# Reading a basic helical surface: edits to a minibinder against a DUF4148 domain protein

The target is a DUF4148 domain-containing protein from Betaproteobacteria, and the site in question poses a mixed chemical problem. Arginines and lysines crowd a mostly helical surface, with a histidine, a proline, a glycine and a few small nonpolar residues among them. A binder must answer the positive charge and also fit closely against the uncharged patches. The structures and binding outcomes described here all come from computed interface predictions; none was measured.

Target sequence: MRISPIALVLFGALSLPAFAQAPAKDPTATPGIDKRRATQQQRIDQGVASGQITEREAARLQKGQARVERMKERAKADGKVTKQERARIHQAQNVESRKIAREKRDRQQRR

Starting binder, 80 residues: SLLSELLSSLTPSQRNKVQDIIATAMDLGADGNDGINSRQYRKQLRVLSRRQRRLLRRYRRREGFKSNKEYFESLGRAIF

A model of the two together, with the target as the first chain:
Amino acid sequence: MRISPIALVLFGALSLPAFAQAPAKDPTATPGIDKRRATQQQRIDQGVASGQITEREAARLQKGQARVERMKERAKADGKVTKQERARIHQAQNVESRKIAREKRDRQQRR
Amino acid sequence: SLLSELLSSLTPSQRNKVQDIIATAMDLGADGNDGINSRQYRKQLRVLSRRQRRLLRRYRRREGFKSNKEYFESLGRAIF
């Protein structure tokens, strides 16, 4: 079973290689960072919708998300995201994950 | 399947933590084998029960992945 060679094909002038929407050799690809961004956003949104996170707390969490996004953008700027940059960004996302969990837990205990 | 059985057994908290672990491993292993060391990975998986870890270990063994990168990418397709 192969993980990466099958491409999401886009209609366009350039025939994309298999799995070109997430190319196996893109040195700026950050699929794990991107998936964590999405899941962390879902956790924040769900917390607001359920009342576990106030709008003020959500605003603070979104600032943290924006900071991580800026780290990612800067790492991509020179055409390659190094392993050290990837590790640093994932560590920042670990911090954000713990912040989200803390805000949800505090609300459960209060109301 | 072993993987399907594991995924269906995860609590929401376990699922979030496993997603974080796998996403990190997918990115850190993308250019080679300099990702998560095996001791750190095993420690992080302690959020899972003994049965869940056994299912994950059996899955990896049955599939016969040639590298950590291939293994983590297979998990990423399943859990995201």

In the starting model, the binder's second helix did most of the work. Its Asp27 reached the target's Thr30, Pro31, Gly32, Ile33, Arg86 and His90, with a salt bridge to Arg86 and hydrogen bonds to His90 and to the backbone of Gly32 and Ile33. Asp20 paired with the target's Arg36, Ala23 sat against Gly32 and Arg36, and Thr24 met His90. Met26 covered Lys35, Leu28 lay on Arg86 and Ala87, and Phe80, near the binder's C-terminus, rested on Lys35 and Thr39.

## p.Asn16Leu/p.Ala23Val

With p.Asn16Leu/p.Ala23Val in place, affinity for the target would probably decrease, and by a wide margin, so the starting design remained the incumbent. Asn16 had only grazed the target's Arg43, while Ala23 fitted against Gly32 and Arg36. The variant had no dependable modelled placement, so its new contacts cannot be described. Valine's extra bulk beside Gly32 may have been costly, though the pair was not separated.

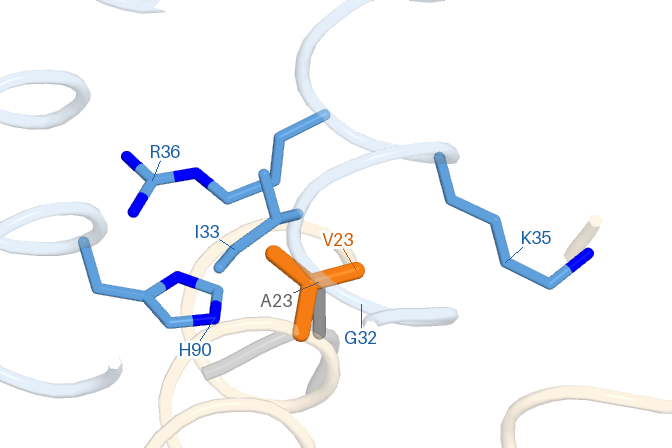
Close-up of p.Ala23Val laid onto the earlier design's pose, near the target's Gly32, Ile33, Lys35, Arg36 and His90; the old side chain is gray, the new one orange and the target's residues blue. Throughout, dashed lines are the polar contacts of just the one model drawn; the text goes by what most predictions agree on, which may be fewer bonds.

## p.Asp27Thr/p.Lys69Asp/p.Glu70Asp

When introduced into this binder, p.Asp27Thr/p.Lys69Asp/p.Glu70Asp was predicted to impair binding severely, and the incumbent stood. Lys69 and Glu70, on the last helix, had no steady target contact. Asp27 was the hub of the interface, and threonine carries no charge to pair with the target's Arg86. That is a likely reason for the loss, but no reliable pose was available to show what replaced the old contacts.

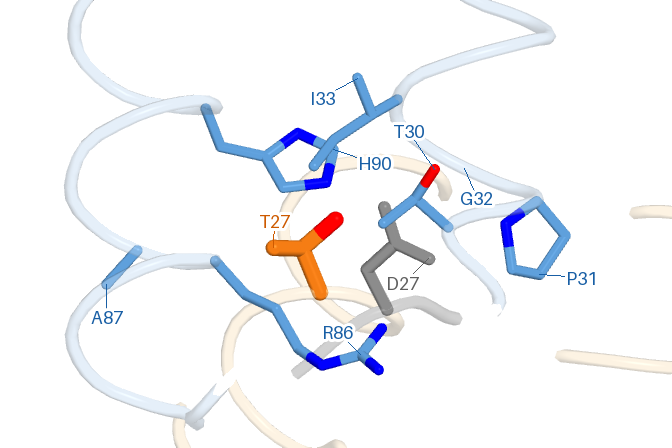
Close-up of p.Asp27Thr laid onto the earlier design's pose, with the target's Thr30, Pro31, Gly32, Ile33, Arg86, Ala87 and His90.

## p.Thr24Ile/p.Ser74Ala

In silico, the p.Thr24Ile/p.Ser74Ala variant's affinity improved over the incumbent, and both edits were carried forward. Thr24 had hydrogen-bonded to the target's His90 and packed on it; Ile24 kept only the packing. Residue 74 touched nothing on the target before or after. The pose shifted, bringing Leu28 onto Lys83 and costing Asp20 its hydrogen bond to Ser97. A larger nonpolar side chain may suit the histidine's face, but the edits were not tested apart.

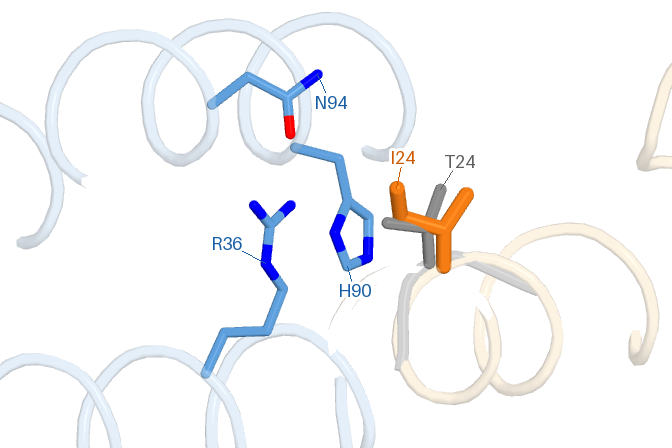
Close-up of p.Thr24Ile, with the target's Arg36, His90 and Asn94.

## p.Asn16Asp/p.Ala23Leu

With p.Asn16Asp/p.Ala23Leu, affinity would probably decrease sharply, so neither edit was kept. Asp16 gained a salt bridge to the target's Arg43, along with a hydrogen bond from its own backbone. Leu23 still lay on Arg36 and added Lys35, but no longer met Gly32, and the binder settled in a different pose. Leucine was perhaps too large for the space alanine had filled; the new salt bridge, at any rate, did not rescue the design.

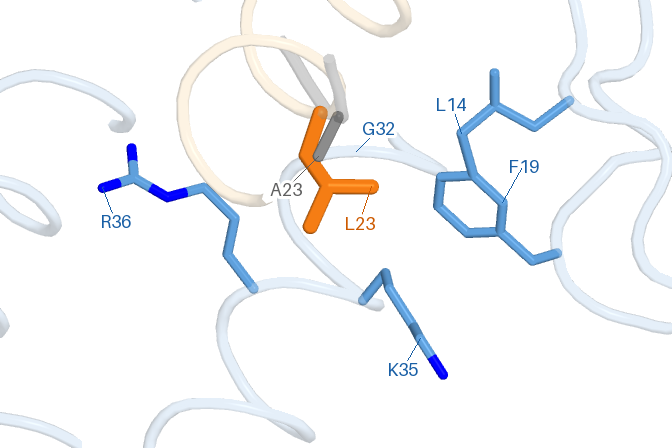
Close-up of p.Ala23Leu, the old binder laid onto the new pose, with the target's Leu14, Phe19, Gly32, Lys35 and Arg36.

## p.Asp20Glu/p.Leu28Phe

When introduced into this binder, p.Asp20Glu/p.Leu28Phe was predicted to impair binding, and the incumbent was retained. Asp20 had paired with the target's Arg36. Glu20, one carbon longer, paired with Arg43 instead and hydrogen-bonded to Ser97. Phe28 kept Arg86 and Ala87 but lost Lys83. The charge survived at position 20 but its partner changed, which may have mattered; the phenylalanine could equally have contributed.

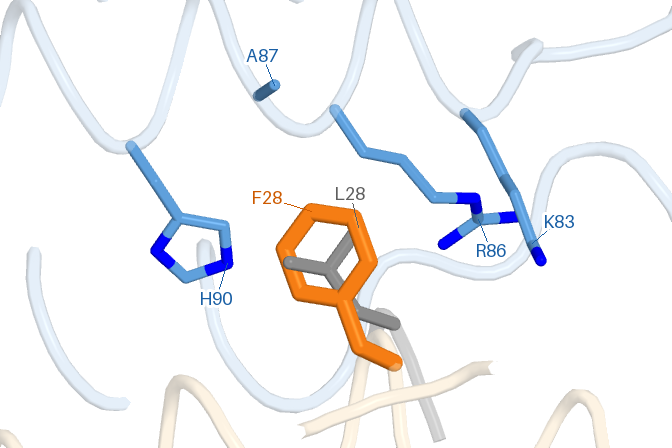
Close-up of p.Leu28Phe, with the target's Lys83, Arg86, Ala87 and His90.

## p.Asn16Glu/p.Gln19Leu

In silico, the p.Asn16Glu/p.Gln19Leu variant's affinity declined relative to the incumbent, and the edits were dropped. Glu16 stayed against the target's Arg43 and added a salt bridge. Leu19 lost the slight touch that Gln19 had made on Thr39. Elsewhere, Ile24 gained Arg36 while Leu28 gave up Lys83. These mixed changes do not clearly explain the decline.

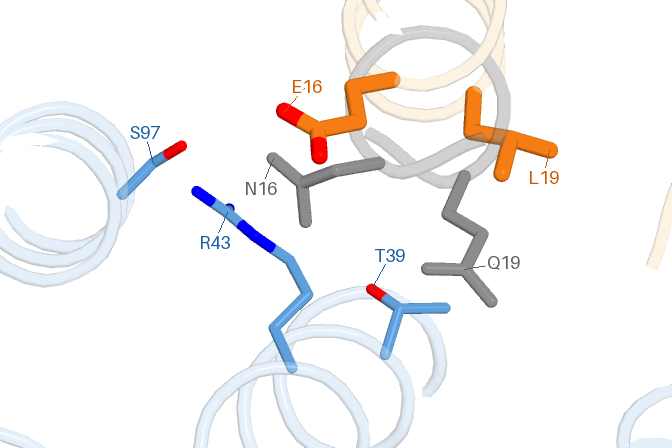
Close-up of p.Asn16Glu and p.Gln19Leu, with the target's Thr39, Arg43 and Ser97.

## p.Asn33Asp/p.Glu73Arg

With p.Asn33Asp/p.Glu73Arg, affinity would probably stay put, and the incumbent was left unchanged. Residue 33 lies in a loop and residue 73 on the last helix. Neither had a steady contact with the target before or after, although the pose shifted a little. Distance from the interface is the simplest reading of the flat result.

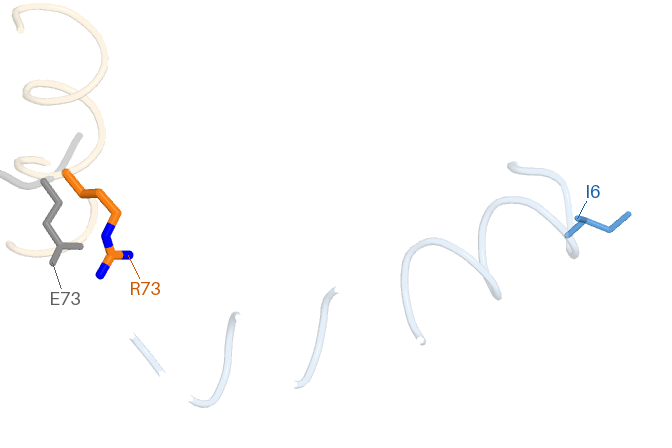
Close-up of p.Glu73Arg, with the target's Ile6.

## p.Ile24Met/p.Phe80Asn

When introduced into this binder, p.Ile24Met/p.Phe80Asn was predicted to impair binding, so both residues reverted. Met24 held on to the target's His90 and added Arg36. Asn80 kept Lys35 but lost Thr39, and Leu28 lost Lys83. Replacing a broad aromatic ring with a small polar side chain probably left less nonpolar cover at position 80, though methionine's share of the decline is unknown.

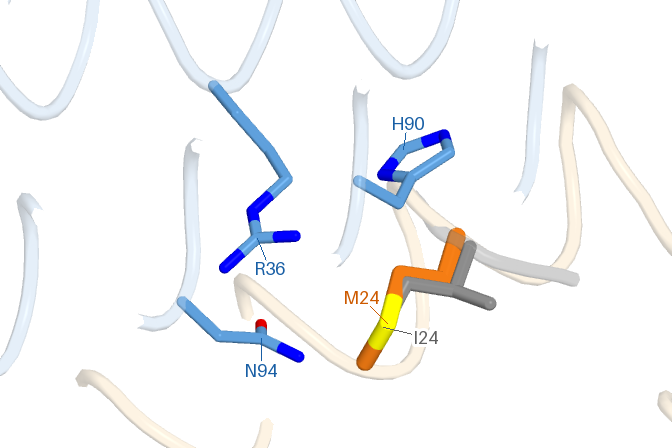
Close-up of p.Ile24Met, with the target's Arg36, His90 and Asn94.

## p.Met26Ala/p.Asp27His/p.Gly35Ile

In silico, the p.Met26Ala/p.Asp27His/p.Gly35Ile variant's affinity declined steeply relative to the incumbent, which stayed in place. Met26 had covered the target's Lys35, Asp27 had held its full set of contacts, and Gly35 had only brushed Lys83. No trustworthy pose emerged for the variant. Histidine lacks aspartate's negative charge, so losing the pairing with Arg86 is a plausible cause, but three edits changed at once.

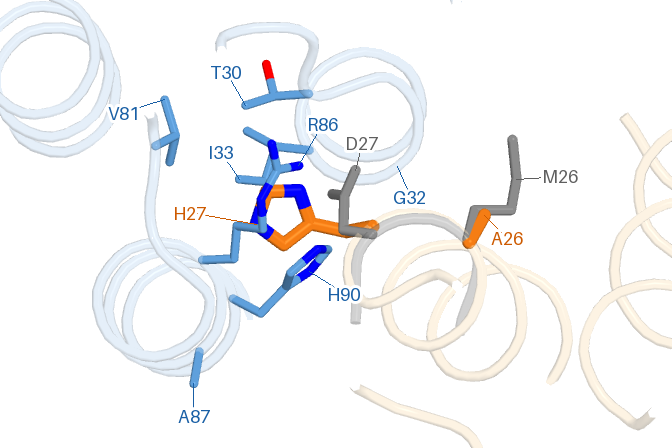
Close-up of p.Asp27His and p.Met26Ala laid onto the earlier design's pose, with the target's Thr30, Gly32, Ile33, Val81, Arg86, Ala87 and His90.

## p.Gln19Ala/p.Ala23Glu/p.Asp27Gln

With p.Gln19Ala/p.Ala23Glu/p.Asp27Gln, affinity would probably decrease greatly, and nothing was carried forward. The model again gave no firm placement. Glutamine can hydrogen-bond but cannot supply the charge that Asp27 offered the target's Arg86. Glu23 put a larger, charged group where alanine had met Gly32 and Arg36. Either change could have done the damage; Gln19 had touched Thr39 only lightly.

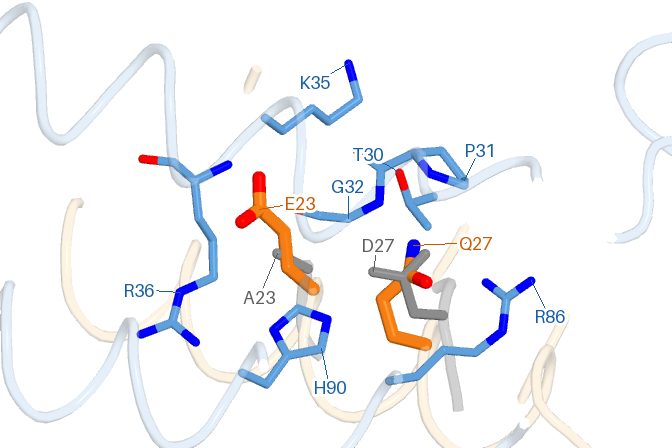
Close-up of p.Asp27Gln and p.Ala23Glu laid onto the earlier design's pose, with the target's Thr30, Pro31, Gly32, Lys35, Arg36, Arg86 and His90.

## p.Ile24Leu/p.Leu28Phe/p.Asp31Phe

When introduced into this binder, p.Ile24Leu/p.Leu28Phe/p.Asp31Phe was predicted to have about no effect on binding, so the incumbent was kept. Leu24 still packed on the target's His90. Phe28 kept Lys83, Arg86 and Ala87 and added His90. Phe31 lost faint touches on Lys83 and Arg86, and Asp27 lost its salt bridge to Arg86. The extra aromatic contact may have offset those losses.

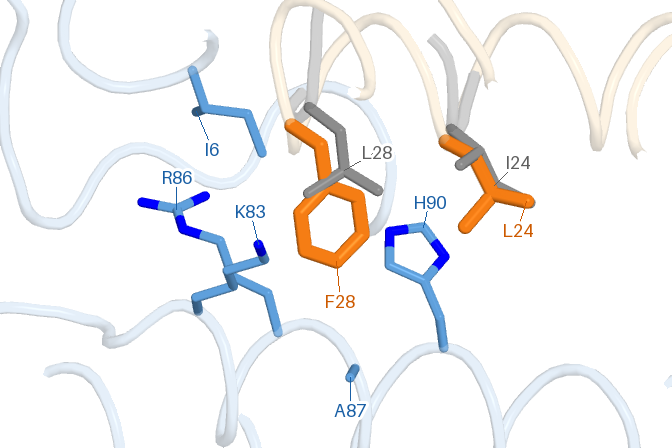
Close-up of p.Leu28Phe and p.Ile24Leu, the old binder laid onto the new pose, with the target's Ile6, Lys83, Arg86, Ala87 and His90.

## p.Gln19Thr/p.Asp20Trp

In silico, the p.Gln19Thr/p.Asp20Trp variant's affinity fell far below the incumbent's, and the edits were discarded. Asp20 had packed on the target's Arg36 and formed a salt bridge with it; Trp20 only skimmed Arg36 and Asn94. Thr19 made no steady contact, and Phe80 lost Thr39. New contacts from Asp27's backbone to Arg86, and from the binder's Ala30 to the target's Ala29 and Pro31, did not compensate. The loss of negative charge beside Arg36 is the likeliest reason.

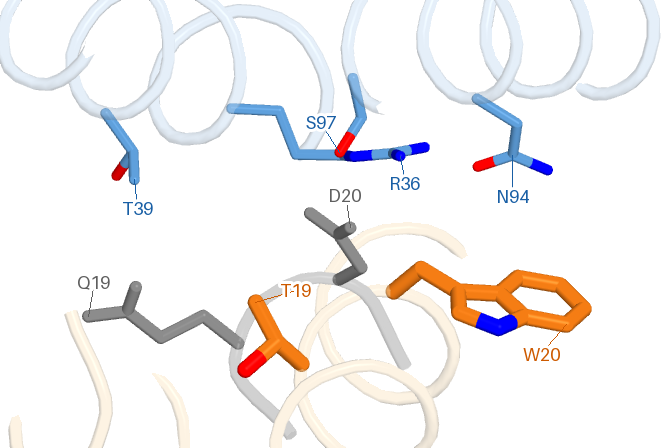
Close-up of p.Asp20Trp and p.Gln19Thr, with the target's Arg36, Thr39, Asn94 and Ser97.

## p.Ile24Leu/p.Leu28Met

With p.Ile24Leu/p.Leu28Met, affinity would probably stay about where it was, and the incumbent held. Leu24 packed on the target's His90 as isoleucine had, and Met28 covered the same Lys83, Arg86 and Ala87. These are nonpolar swaps of similar size, which fits the level result. Around them, Met26 lost Lys35 and Asp27 lost its salt bridge to Arg86, while Asp27's backbone bonded to Arg86 and the binder's Ala30 and Asp31 met the target's Pro31 and Pro27.

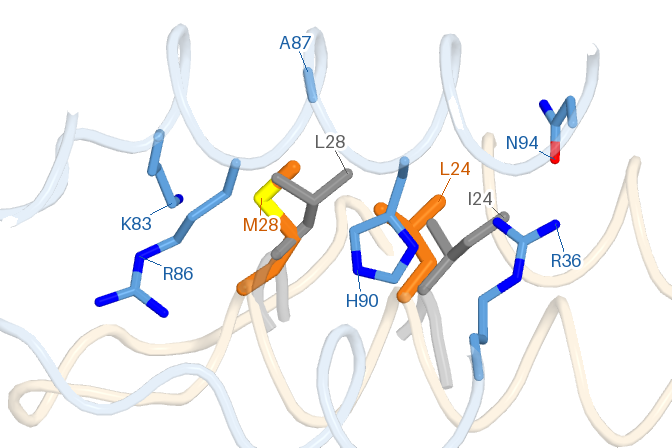
Close-up of p.Leu28Met and p.Ile24Leu, with the target's Arg36, Lys83, Arg86, Ala87, His90 and Asn94.

## p.Met26Glu/p.Ala30Ser

When introduced into this binder, p.Met26Glu/p.Ala30Ser was predicted to improve binding, and both edits joined the incumbent. Met26 had packed on the target's Lys35; Glu26 formed a salt bridge with that lysine and packed on Pro31. Residue 30 had no steady contact in either version, while Ile24 gained Arg36. Exchanging a neutral side chain for an acid opposite a lysine is a sensible explanation, although the serine was never tested alone.

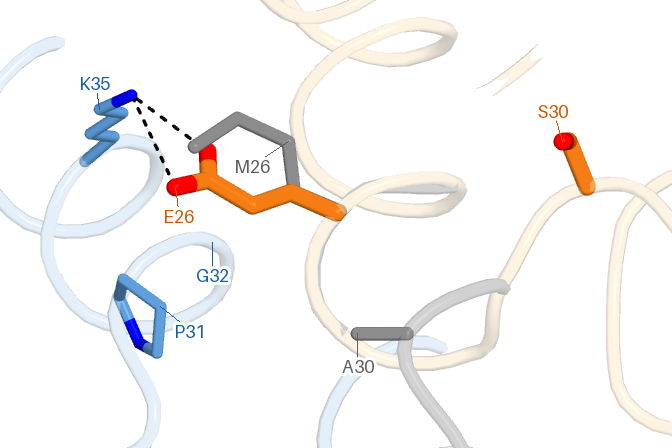
Close-up of p.Met26Glu and p.Ala30Ser, with the target's Pro31, Gly32 and Lys35.

## p.Thr11Ser/p.Gln44Ile/p.Tyr71Phe

In silico, the p.Thr11Ser/p.Gln44Ile/p.Tyr71Phe variant's affinity improved over the incumbent, and all three edits were adopted. None of these residues touched the target before or after. The pose shifted, and the unchanged Asn16 gained a hydrogen bond to the target's Arg43. That bond may have helped, but the contacts do not show how the edits produced it, or which of them mattered.

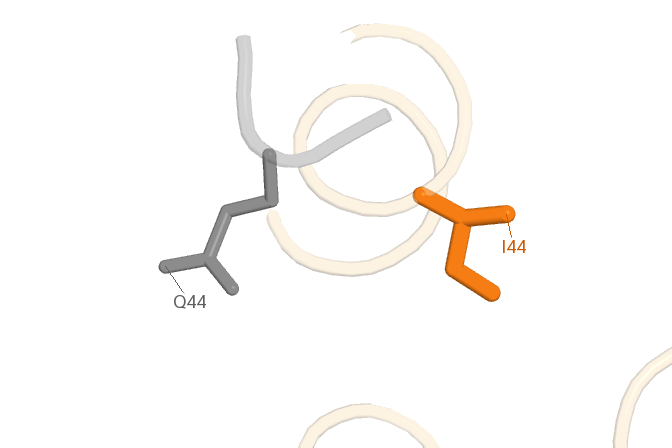
Close-up of p.Gln44Ile, the old binder laid onto the new pose, with no target residue near enough to be drawn.

## p.Asp20Asn/p.Ala23Met

With p.Asp20Asn/p.Ala23Met, affinity would probably decrease by a large margin, so the incumbent was unchanged. Asparagine is close to aspartate in size but has no charge for the target's Arg36, and methionine is much bulkier than the alanine that met Gly32 and Arg36. Either could account for the result. The model offered no dependable pose to decide between them.

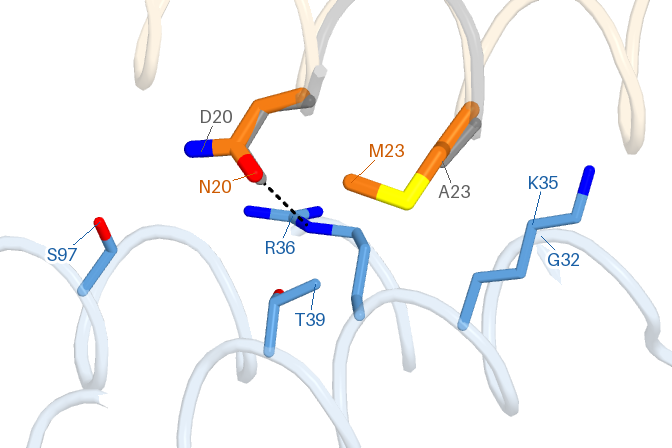
Close-up of p.Ala23Met and p.Asp20Asn, with the target's Gly32, Lys35, Arg36, Thr39 and Ser97.

## The final design

The best design overall was therefore the incumbent from the p.Thr11Ser/p.Gln44Ile/p.Tyr71Phe round, which also carried p.Thr24Ile, p.Ser74Ala, p.Met26Glu and p.Ala30Ser. Its predicted binding was far better than the starting design's.

Final binder: SLLSELLSSLSPSQRNKVQDIIAIAEDLGSDGNDGINSRQYRKILRVLSRRQRRLLRRYRRREGFKSNKEFFEALGRAIF

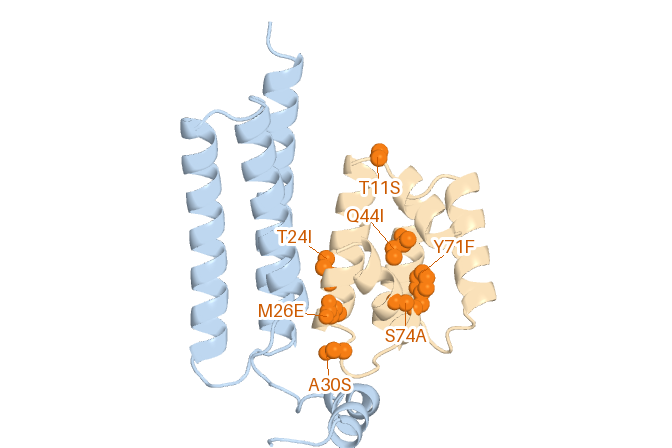
The whole final complex, with the target pale blue, the binder pale orange and the side chains that differ from the start shown as orange spheres.

## What this target wants from a binder

The predictions favor a second helix that sets acids against the target's basic residues and keeps small or nonpolar side chains between them. Asp27 is the anchor, facing Arg86, His90 and the backbone of Gly32 and Ile33; threonine, histidine and glutamine there all accompanied severe predicted losses. Asp20 suits Arg36. Uncharged replacements coincided with large declines, and even glutamate came with a loss. Glutamate at 26 is favored opposite Lys35.

Position 23 appears to need alanine: valine, leucine, glutamate and methionine all appeared in much weaker designs, though always alongside other edits. Position 24 favors isoleucine or leucine against His90, and position 28 a nonpolar side chain over Arg86 and Ala87. Phe80 looks worth keeping over Lys35 and Thr39.

Added charge is not a cure-all. Acids at position 16 paired with Arg43, yet both designs carrying them were predicted to be weaker, and the best one kept asparagine. Edits away from the interface can accompany gains too, but here the contacts do not explain why.